The target is SpoU from Pseudoteredinibacter, a tRNA methylase that modifies a ribose 2'-oxygen. The site in play spans a helix near the N-terminus, the loop after it and the edge of a beta sheet. The binder is a 115-residue nanobody.

Target sequence: MTSSDRQLEHHEHRAESTLGPGLSFLLHNIESPSNVGALFRCADALGCEHIYLSGSTAAPPNRKLRKASRSAELYVSYSKHNHFEDLLDTLKENRVLTLALELSVNSIALENFVLDKKYQSICLVPGSENHGLDEKLLNACEQAVYIPMRGHNSSMNIATACAIAAYRLQQG

Starting nanobody: QVQLVESGGGLVQAGGSLRLSCAASGFTGIVNNMAWYRQAPGKEREWVAAIRSNGSDTKYADSVKGRFTISRDNAKNTVYLQMNSLKPEDTAVYYCYVRNGLNYWGQGTQVTVSA

A model of the two together, with the target as the first chain:
Amino acid sequence: MTSSDRQLEHHEHRAESTLGPGLSFLLHNIESPSNVGALFRCADALGCEHIYLSGSTAAPPNRKLRKASRSAELYVSYSKHNHFEDLLDTLKENRVLTLALELSVNSIALENFVLDKKYQSICLVPGSENHGLDEKLLNACEQAVYIPMRGHNSSMNIATACAIAAYRLQQG
Amino acid sequence: QVQLVESGGGLVQAGGSLRLSCAASGFTGIVNNMAWYRQAPGKEREWVAAIRSNGSDTKYADSVKGRFTISRDNAKNTVYLQMNSLKPEDTAVYYCYVRNGLNYWGQGTQVTVSA
């Protein structure tokens, strides 16, 4: 018999997305509590559904996180995970696309991304500030996108990058 | 553990009103997307109404516009469906639905509208 009541009840019925695709973040080994806080603030402002905090990523309560989020962590749903592997399996079972935000050989420009209709939501997975995205996690993500840069700096703050990506992904 | 618990169903005569409630527990923060679906005997489950965490982004199926009102209490993570001017066609099991990273369904509450 297959798993959770929440997943098995009428799984062939379509769950209409009348409010656009759902969006969540998987923050694995993010180094700065302030960047985590900024992401909570972004998630609240854009109506993102959930934040998964994995590995060494700081979680509420945390003073620097709370300061940067301006208390958005009180409004935005989150969960803590020691390991990302079981989480990735759960996301897949729930028709959530795991989408790495990373410039890689197989990544596509964000503006060219189209969500396959079999998915109803996206879990955006940024890399850490100084080490990028864990290779095992990147390889486990189903797709990858990058934000094309036109400036001289080779990188963008991860909270800023996630905000840009989140806004674009919710349009469609 | 996450739980969605519906209440407020029952038997009512056509033209009457009912108010459904669904309490969502097991989440941190405010649940983002809450909705009601219904399933009449022998029919597919259909969407009825949806509401976002801001309380103002609401949408309704055409069959219920002007008669049903969705609302929420964020302090309790509870969604409501006020059903007015009920018709026999509204007879169904009504299901609470939450999308908050994952998909969650309630057990359902029966609404029966007699002629």
């Amino acid at each position: 018999m297959t798993s959770s009541d929440r997943q098995l009840e009428h799984h062939e019925h379509r769950a209409e997305s009348t409010l656009g695709p759902g969006l969540s973040f998987l923050l694995h080994n993010i180094e700065s509590p302030s960047n985590v806080g900024a992401l909570f603030r972004c998630a609240d402002a854009l109506g993102c559904e959930h934040i998964y905090l994995s590995g060494s990523t700081a979680a509420p309560p945390n003073r620097k996180l709370r300061k940067a989020s301006r208390s958005a962590e009180l409004y935005v749903s989150y969960s803590k995970h020691n390991h990302f592997e079981d989480l990735l399996d759960t996301l897949k079972e729930n028709r959530v696309l795991t989408l790495a935000l990373e410039l890689s050989v197989n990544s596509i420009a964000l503006e060219n991304f189209v969500l396959d209709k079999k998915y109803q939501s996206i879990c955006l997975v940024p890399g850490s500030e100084n080490h990028g995205l864990d290779e095992k996690l990147l390889n486990a993500c189903e797709q990858a996108v990058y934000i094309p840069m036109r400036g001289h700096n080779s990188s963008m703050n991860i909270a800023t990058a996630c905000a840009i990506a989140a806004y674009r992904l919710q349009q469609g | 553990q996450v739980q969605l618990v519906e209440s407020g169903g029952g038997l009512v005569q056509a033209g009457g009103s009912l108010r459904l409630s669904c309490a969502a527990s097991g989440f941190t923060g405010i649940v983002n997307n809450m909705a009601w679906y219904r399933q009449a005997p022998g029919k597919e489950r259909e969407w009825v109404a949806a509401i976002r965490s801001n309380g103002s982004d609401t949408k309704y199926a055409d069959s219920v516009k002007g008669r049903f009102t969705i609302s929420r209490d964020n302090a309790k993570n509870t969604v409501y469906l006020q059903m007015n001017s009920l018709k026999p066609e509204d007879t169904a099991v009504y299901y609470c639905y939450v999308r908050n990273g994952l998909n969650y369904w309630g057990q359902g509450t029966q609404v029966t509208v007699s002629a």

Residues are numbered sequentially along each chain, not by an antibody scheme. All the structures and rankings here come from prediction, and none is a laboratory measurement.

At the start, the nanobody's CDR1 runs past target Y75 to Y78, its CDR2 and framework cover target A15 to L19, and its CDR3 reaches target E49 and N94. Each step applies a pair of edits to the nanobody and is compared with the baseline, the best design up to that point. Because edits come in pairs, their separate effects can only be inferred.

The first step, N32R with R99S, ranks worse. In CDR1, R32 adds a salt bridge to target D44. In CDR3, however, R99 had a salt bridge to target E49 and hydrogen bonds to S17 and the G20 backbone, while serine only hydrogen bonds to E49. The pose shifts and bonds are lost elsewhere, suggesting that the long, positive side chain at 99 helps seat the binder.

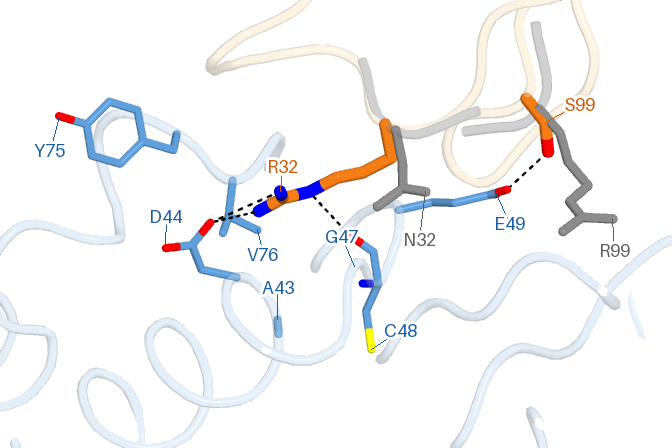
N32R and R99S near target D44, G47, C48 and E49, with old side chains in gray, new ones in orange and target residues in blue. Here and below, any dashes link polar atoms that lie close in one sampled model; a bond that most other predictions lack is treated as absent in the text.

Y97N and G101N, both in CDR3, rank far worse. Y97 only grazed target A15 and Q120, while G101 made a backbone hydrogen bond to target E49. The variant has no reliable pose, so its contacts cannot be read. One possibility is that the loop depends on glycine's small size and flexibility at 101.

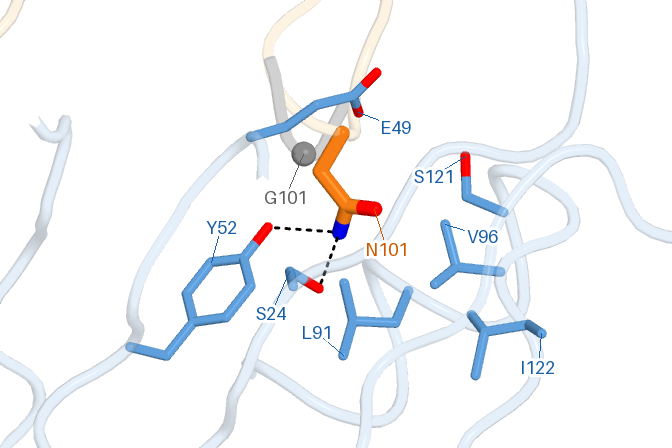
G101N with target S24, E49, Y52 and S121.

With T28V and I51L, the design ranks worse. Valine at CDR1 position 28 still rests on target Y78, but lacks the hydroxyl that let threonine bond to that residue's backbone, a plausible cost. In CDR2, I51 brushed target L19 and leucine makes no consistent contact. The binder's R52 and K59 also lose packing.

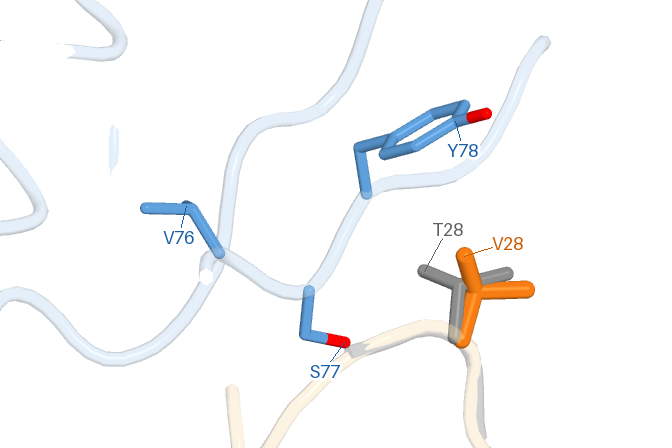
T28V beside target V76, S77 and Y78.

Next come F27K and L102I, which rank far worse. F27 in CDR1 hardly reached target S77, and lysine finds a hydrogen bond to target H50. In CDR3, leucine lay against target T90 and N94, but isoleucine keeps only N94, and the neighboring N100 and N103 lose backbone bonds. Branching closer to the backbone may suit this patch less well.

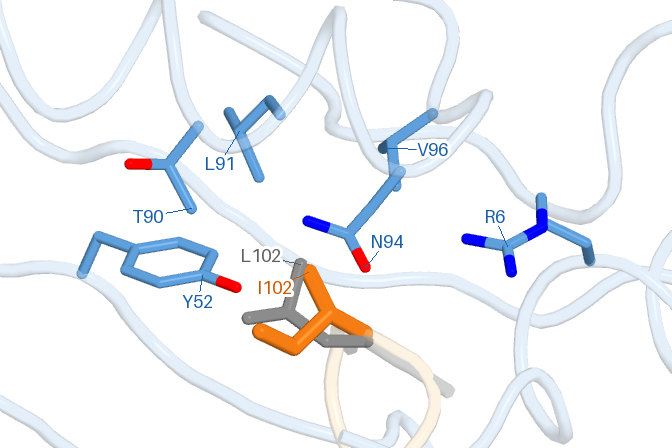
L102I with target T90, L91, N94 and V96.

The CDR3 pair N100D and N103P ranks better. N100 bonded to target S77 and the E49 backbone. Aspartate keeps S77 and trades the E49 bond for hydrogen bonding and packing with target H50, a natural partner for a carboxylate. Proline gives up N103's bonds to target N94 and Q120 and simply leans on N94, perhaps stiffening the loop. Both edits enter the baseline.

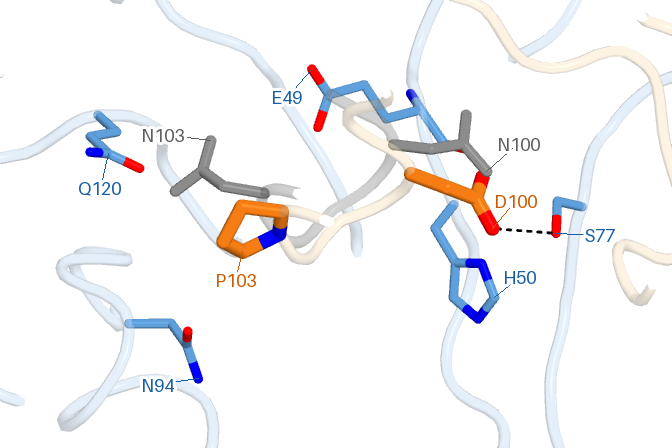
N100D and N103P with target H50, S77, N94 and Q120.

Combining N32R with D100P gives a design that ranks worse. This time R32 merely repeats asparagine's contacts with target G47 and E49, without a salt bridge. Proline at 100 makes a backbone bond to target H50 but loses the bond to S77, and the adjacent G101 lets go of target E49. Removing the carboxylate and constraining the backbone here is the likelier problem.

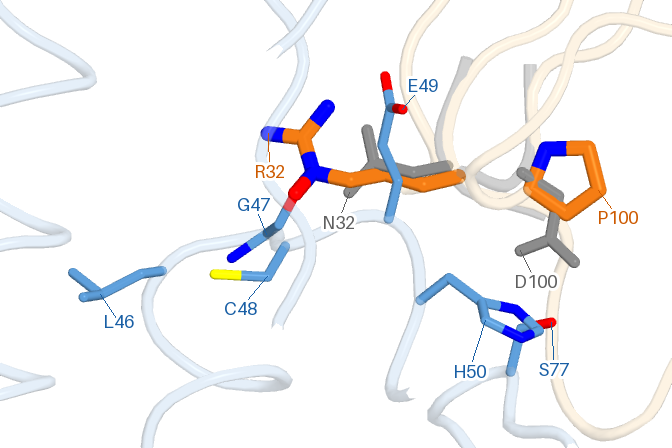
N32R and D100P near target G47, E49, H50 and S77.

N33A together with N54G ranks better. Alanine in CDR1 drops asparagine's hydrogen bond to target E49 and sits lightly by L19 and E49. CDR2 position 54 has no lasting target contact before or after. The binder's G29 gains a backbone bond to target S77, while some packing is lost elsewhere, so the contacts do not clearly explain the gain. Both edits are carried forward.

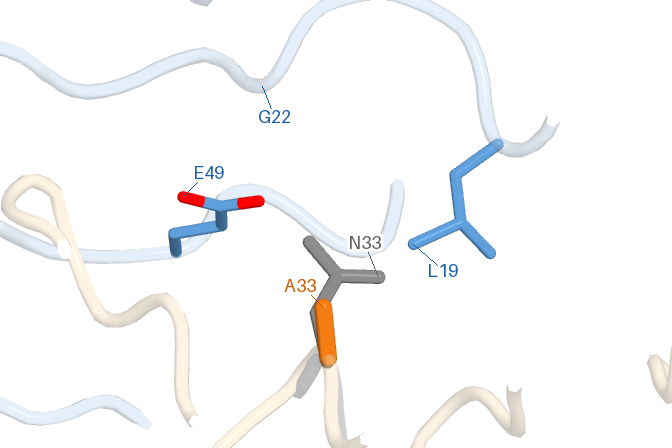
N33A with target L19, G22 and E49.

G29D and R52L rank far worse. In the baseline, G29 has its backbone bond to target S77, and R52 in CDR2 bonds to the target L19 backbone and forms a salt bridge with E49. The variant cannot be placed with confidence. Leucine can supply neither of arginine's polar interactions, and aspartate may also disturb the CDR1 backbone.

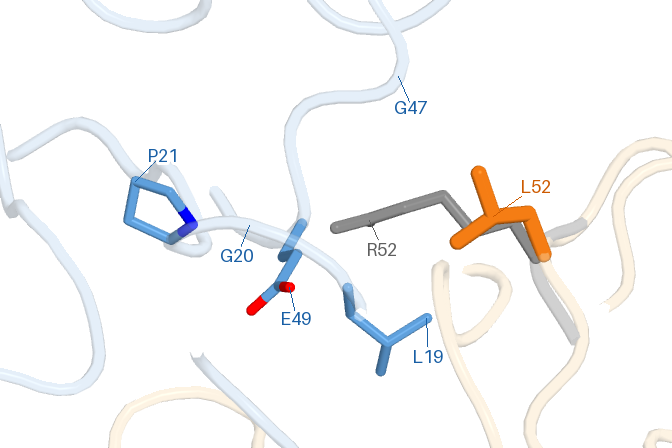
R52L near target L19, G20 and E49, with the variant overlaid on the baseline pose.

For F27A with G101D, the ranking is far worse, and the pose is too uncertain to interpret. Aspartate puts a negative side chain where glycine bonded to target E49, itself acidic, so crowding or repulsion is plausible. F27 had little contact with the target, though its ring may support the shape of CDR1.

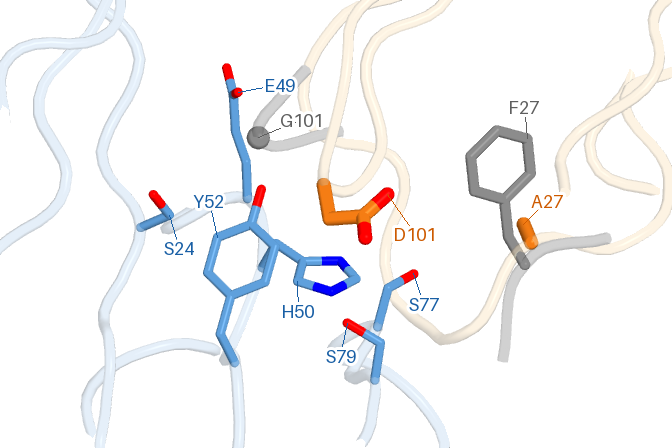
G101D and F27A near target E49, H50, Y52 and S77, with the variant overlaid on the baseline pose.

Pairing N32R with D57G ranks better. R32 keeps the packing on target E49, adds packing on G47, moves its hydrogen bond from the G47 backbone to that of Y75, and forms a salt bridge with target D44. CDR2 position 57 has no steady contact as either residue. Arginine looks suited to this acidic patch, and its earlier pairings may have suffered from the changes at 99 and 100, though D57G could also contribute. This becomes the baseline.

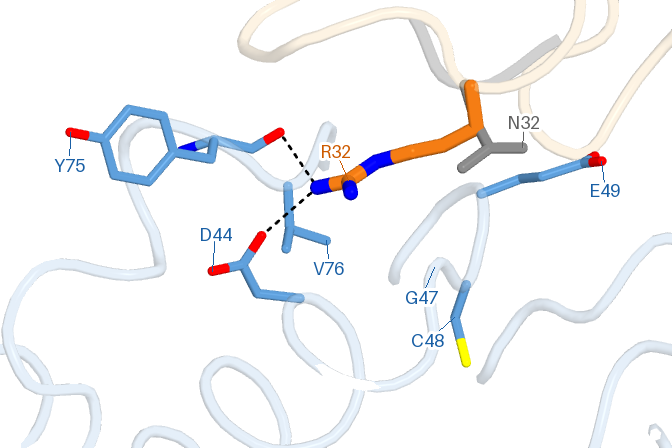
N32R with target D44, G47, E49 and Y75.

D100Q and G101A rank far worse. Glutamine leaves target H50 for the E49 backbone and packs on E49 and S77. Alanine keeps glycine's bond to E49, adds backbone bonds to target Q120 and S121, and touches target Y52. These additions apparently fail to make up for losing the H50 pairing or the glycine, and G29 also loses its bond to target S77.

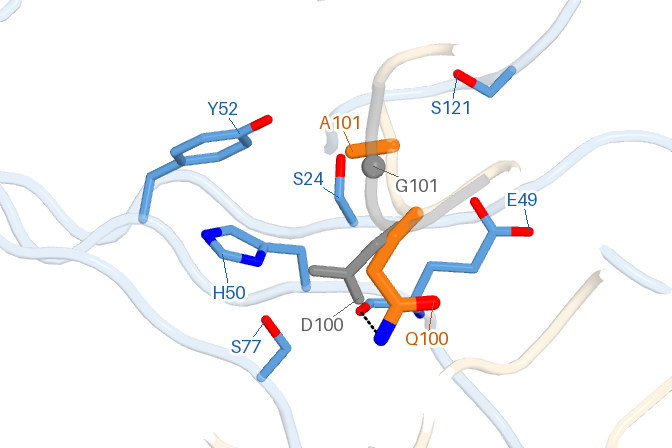
G101A and D100Q with target E49, H50, Y52, S77 and S121.

The step with T28Y and D100N also ranks far worse. Tyrosine packs on target Y78 and makes a backbone bond to S77 but, like valine, loses the bond to the Y78 backbone. Asparagine at 100 holds target S77 without engaging H50, and the binder's L102 slips off target L91. The result fits a preference for aspartate at 100, though T28Y may share the cost.

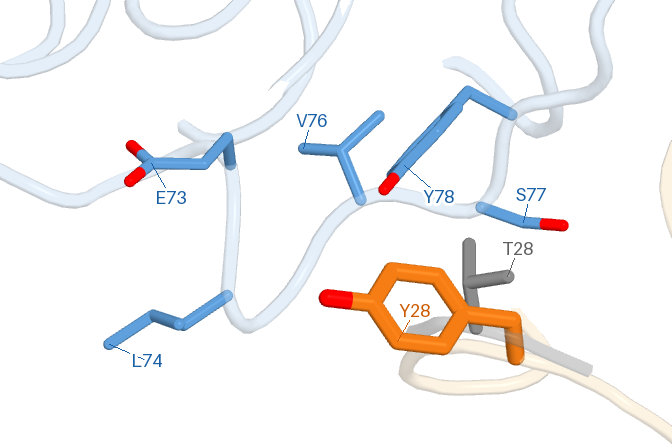
T28Y beside target V76, S77 and Y78.

R52L with R99T ranks far worse, and no dependable pose emerges. These arginines formed salt bridges with target E49 and bonded to the backbone of target L19 and G20, respectively. The replacements are shorter and uncharged, so they probably cannot link the acid to that loop.

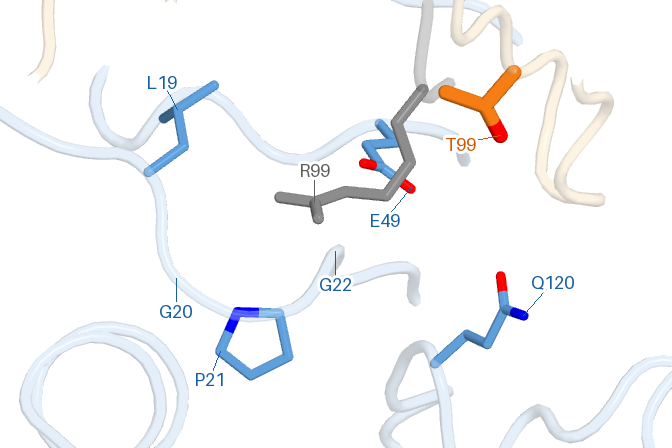
R99T near target L19, G20, P21 and E49.

When G29V is paired with R99G, the design ranks far worse, again without a trustworthy pose. Glycine at 99 removes the side chain that reached target G20 and E49, this time with R52 still present. Valine may also restrict the backbone at 29, where glycine bonded to target S77.

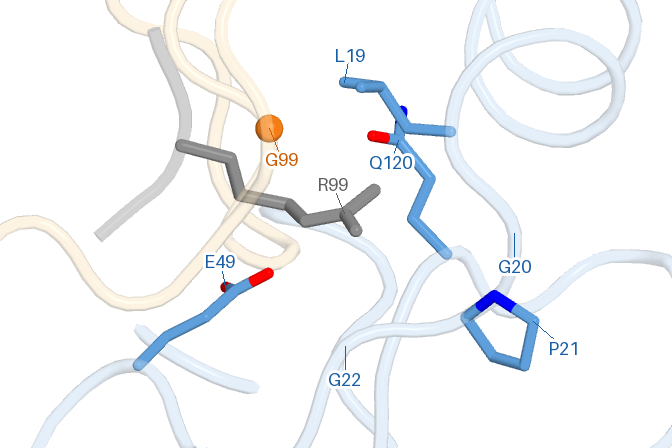
R99G near target L19, G20 and E49, with the variant overlaid on the baseline pose.

R32K and R52E rank worse. Lysine preserves the contacts with target G47, E49 and Y75 but misses the salt bridge to D44, so positive charge alone does not reproduce arginine's role in this model. Glutamate at 52 loses the bonds to target L19 and E49, as might be expected of an acid facing another acid.

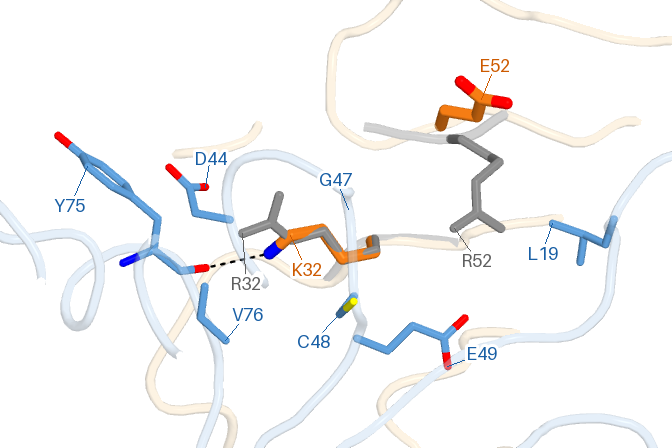
R32K and R52E with target L19, D44, G47, E49 and Y75.

With I30S and Y97L, the design ranks far worse. Serine in CDR1 keeps the backbone pairing with target Y75 but loses isoleucine's packing against it. In this baseline, Y97 packs on target L19 and bonds to Q120, whereas leucine only skims E16 and L19. Both positions seem to benefit from their original bulk, and G29 loses its bond to target S77 as well.

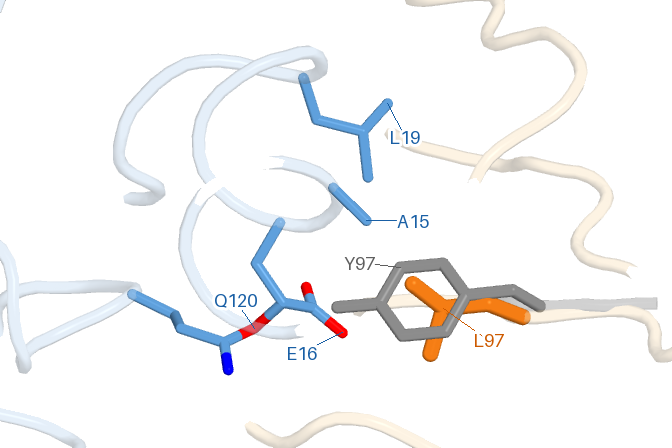
Y97L with target A15, E16, L19 and Q120.

A33N plus G101P ranks far worse. Asparagine regains its bond to target E49 in place of the packing on L19 that alanine has in this baseline. Proline touches target S24, H50, Y52 and V96, but has no backbone NH and loses the bond to E49. The binder's W47 and Y97 also lose packing on target T18 and L19, suggesting that the altered loop unsettles the wider interface.

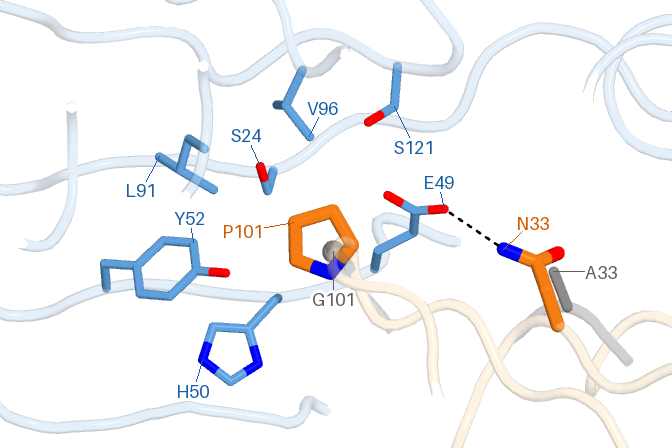
G101P and A33N with target S24, E49, H50, Y52 and V96.

The best design overall is the baseline formed by N32R and D57G, which also carries N33A, N54G, N100D and N103P. It ranks far better than the start, and its interface is predicted with confidence.

Final nanobody: QVQLVESGGGLVQAGGSLRLSCAASGFTGIVRAMAWYRQAPGKEREWVAAIRSGGSGTKYADSVKGRFTISRDNAKNTVYLQMNSLKPEDTAVYYCYVRDGLPYWGQGTQVTVSA

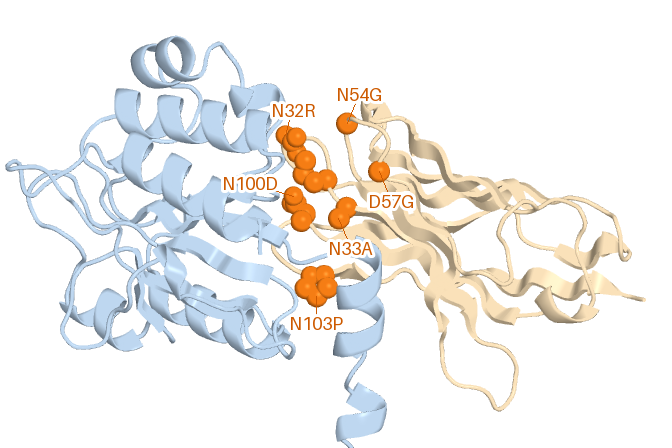
The whole final complex, with the target in pale blue, the binder in pale orange and side chains that differ from the start as orange spheres.

The predictions favor a binder that meets the target's acidic patch with long, positive side chains: R52 and R99 for target E49 and the L19 to G20 backbone, and R32 for target D44. In CDR3, they favor aspartate at 100 facing target H50 and S77, glycine at 101 with its backbone bonded to E49, and L102 and P103 against the target helix bearing N94. In CDR1, they favor T28's hydroxyl at target Y78, glycine at 29 and the hydrophobic I30 on target Y75. Around target A15 to L19, the preferred design offers small A33 and A50 alongside aromatic Y37, W47 and Y97. Its glycines at 54 and 57 have no evident contact role.

With the caveat that every edit had a partner, the predictions argue against replacing R52 or R99, adding a side chain at 29 or 101, removing the carboxylate at 100, or giving up the aromatic rings at 27 and 97. They also caution against chasing extra contacts, since designs can touch new parts of this target and still rank far worse.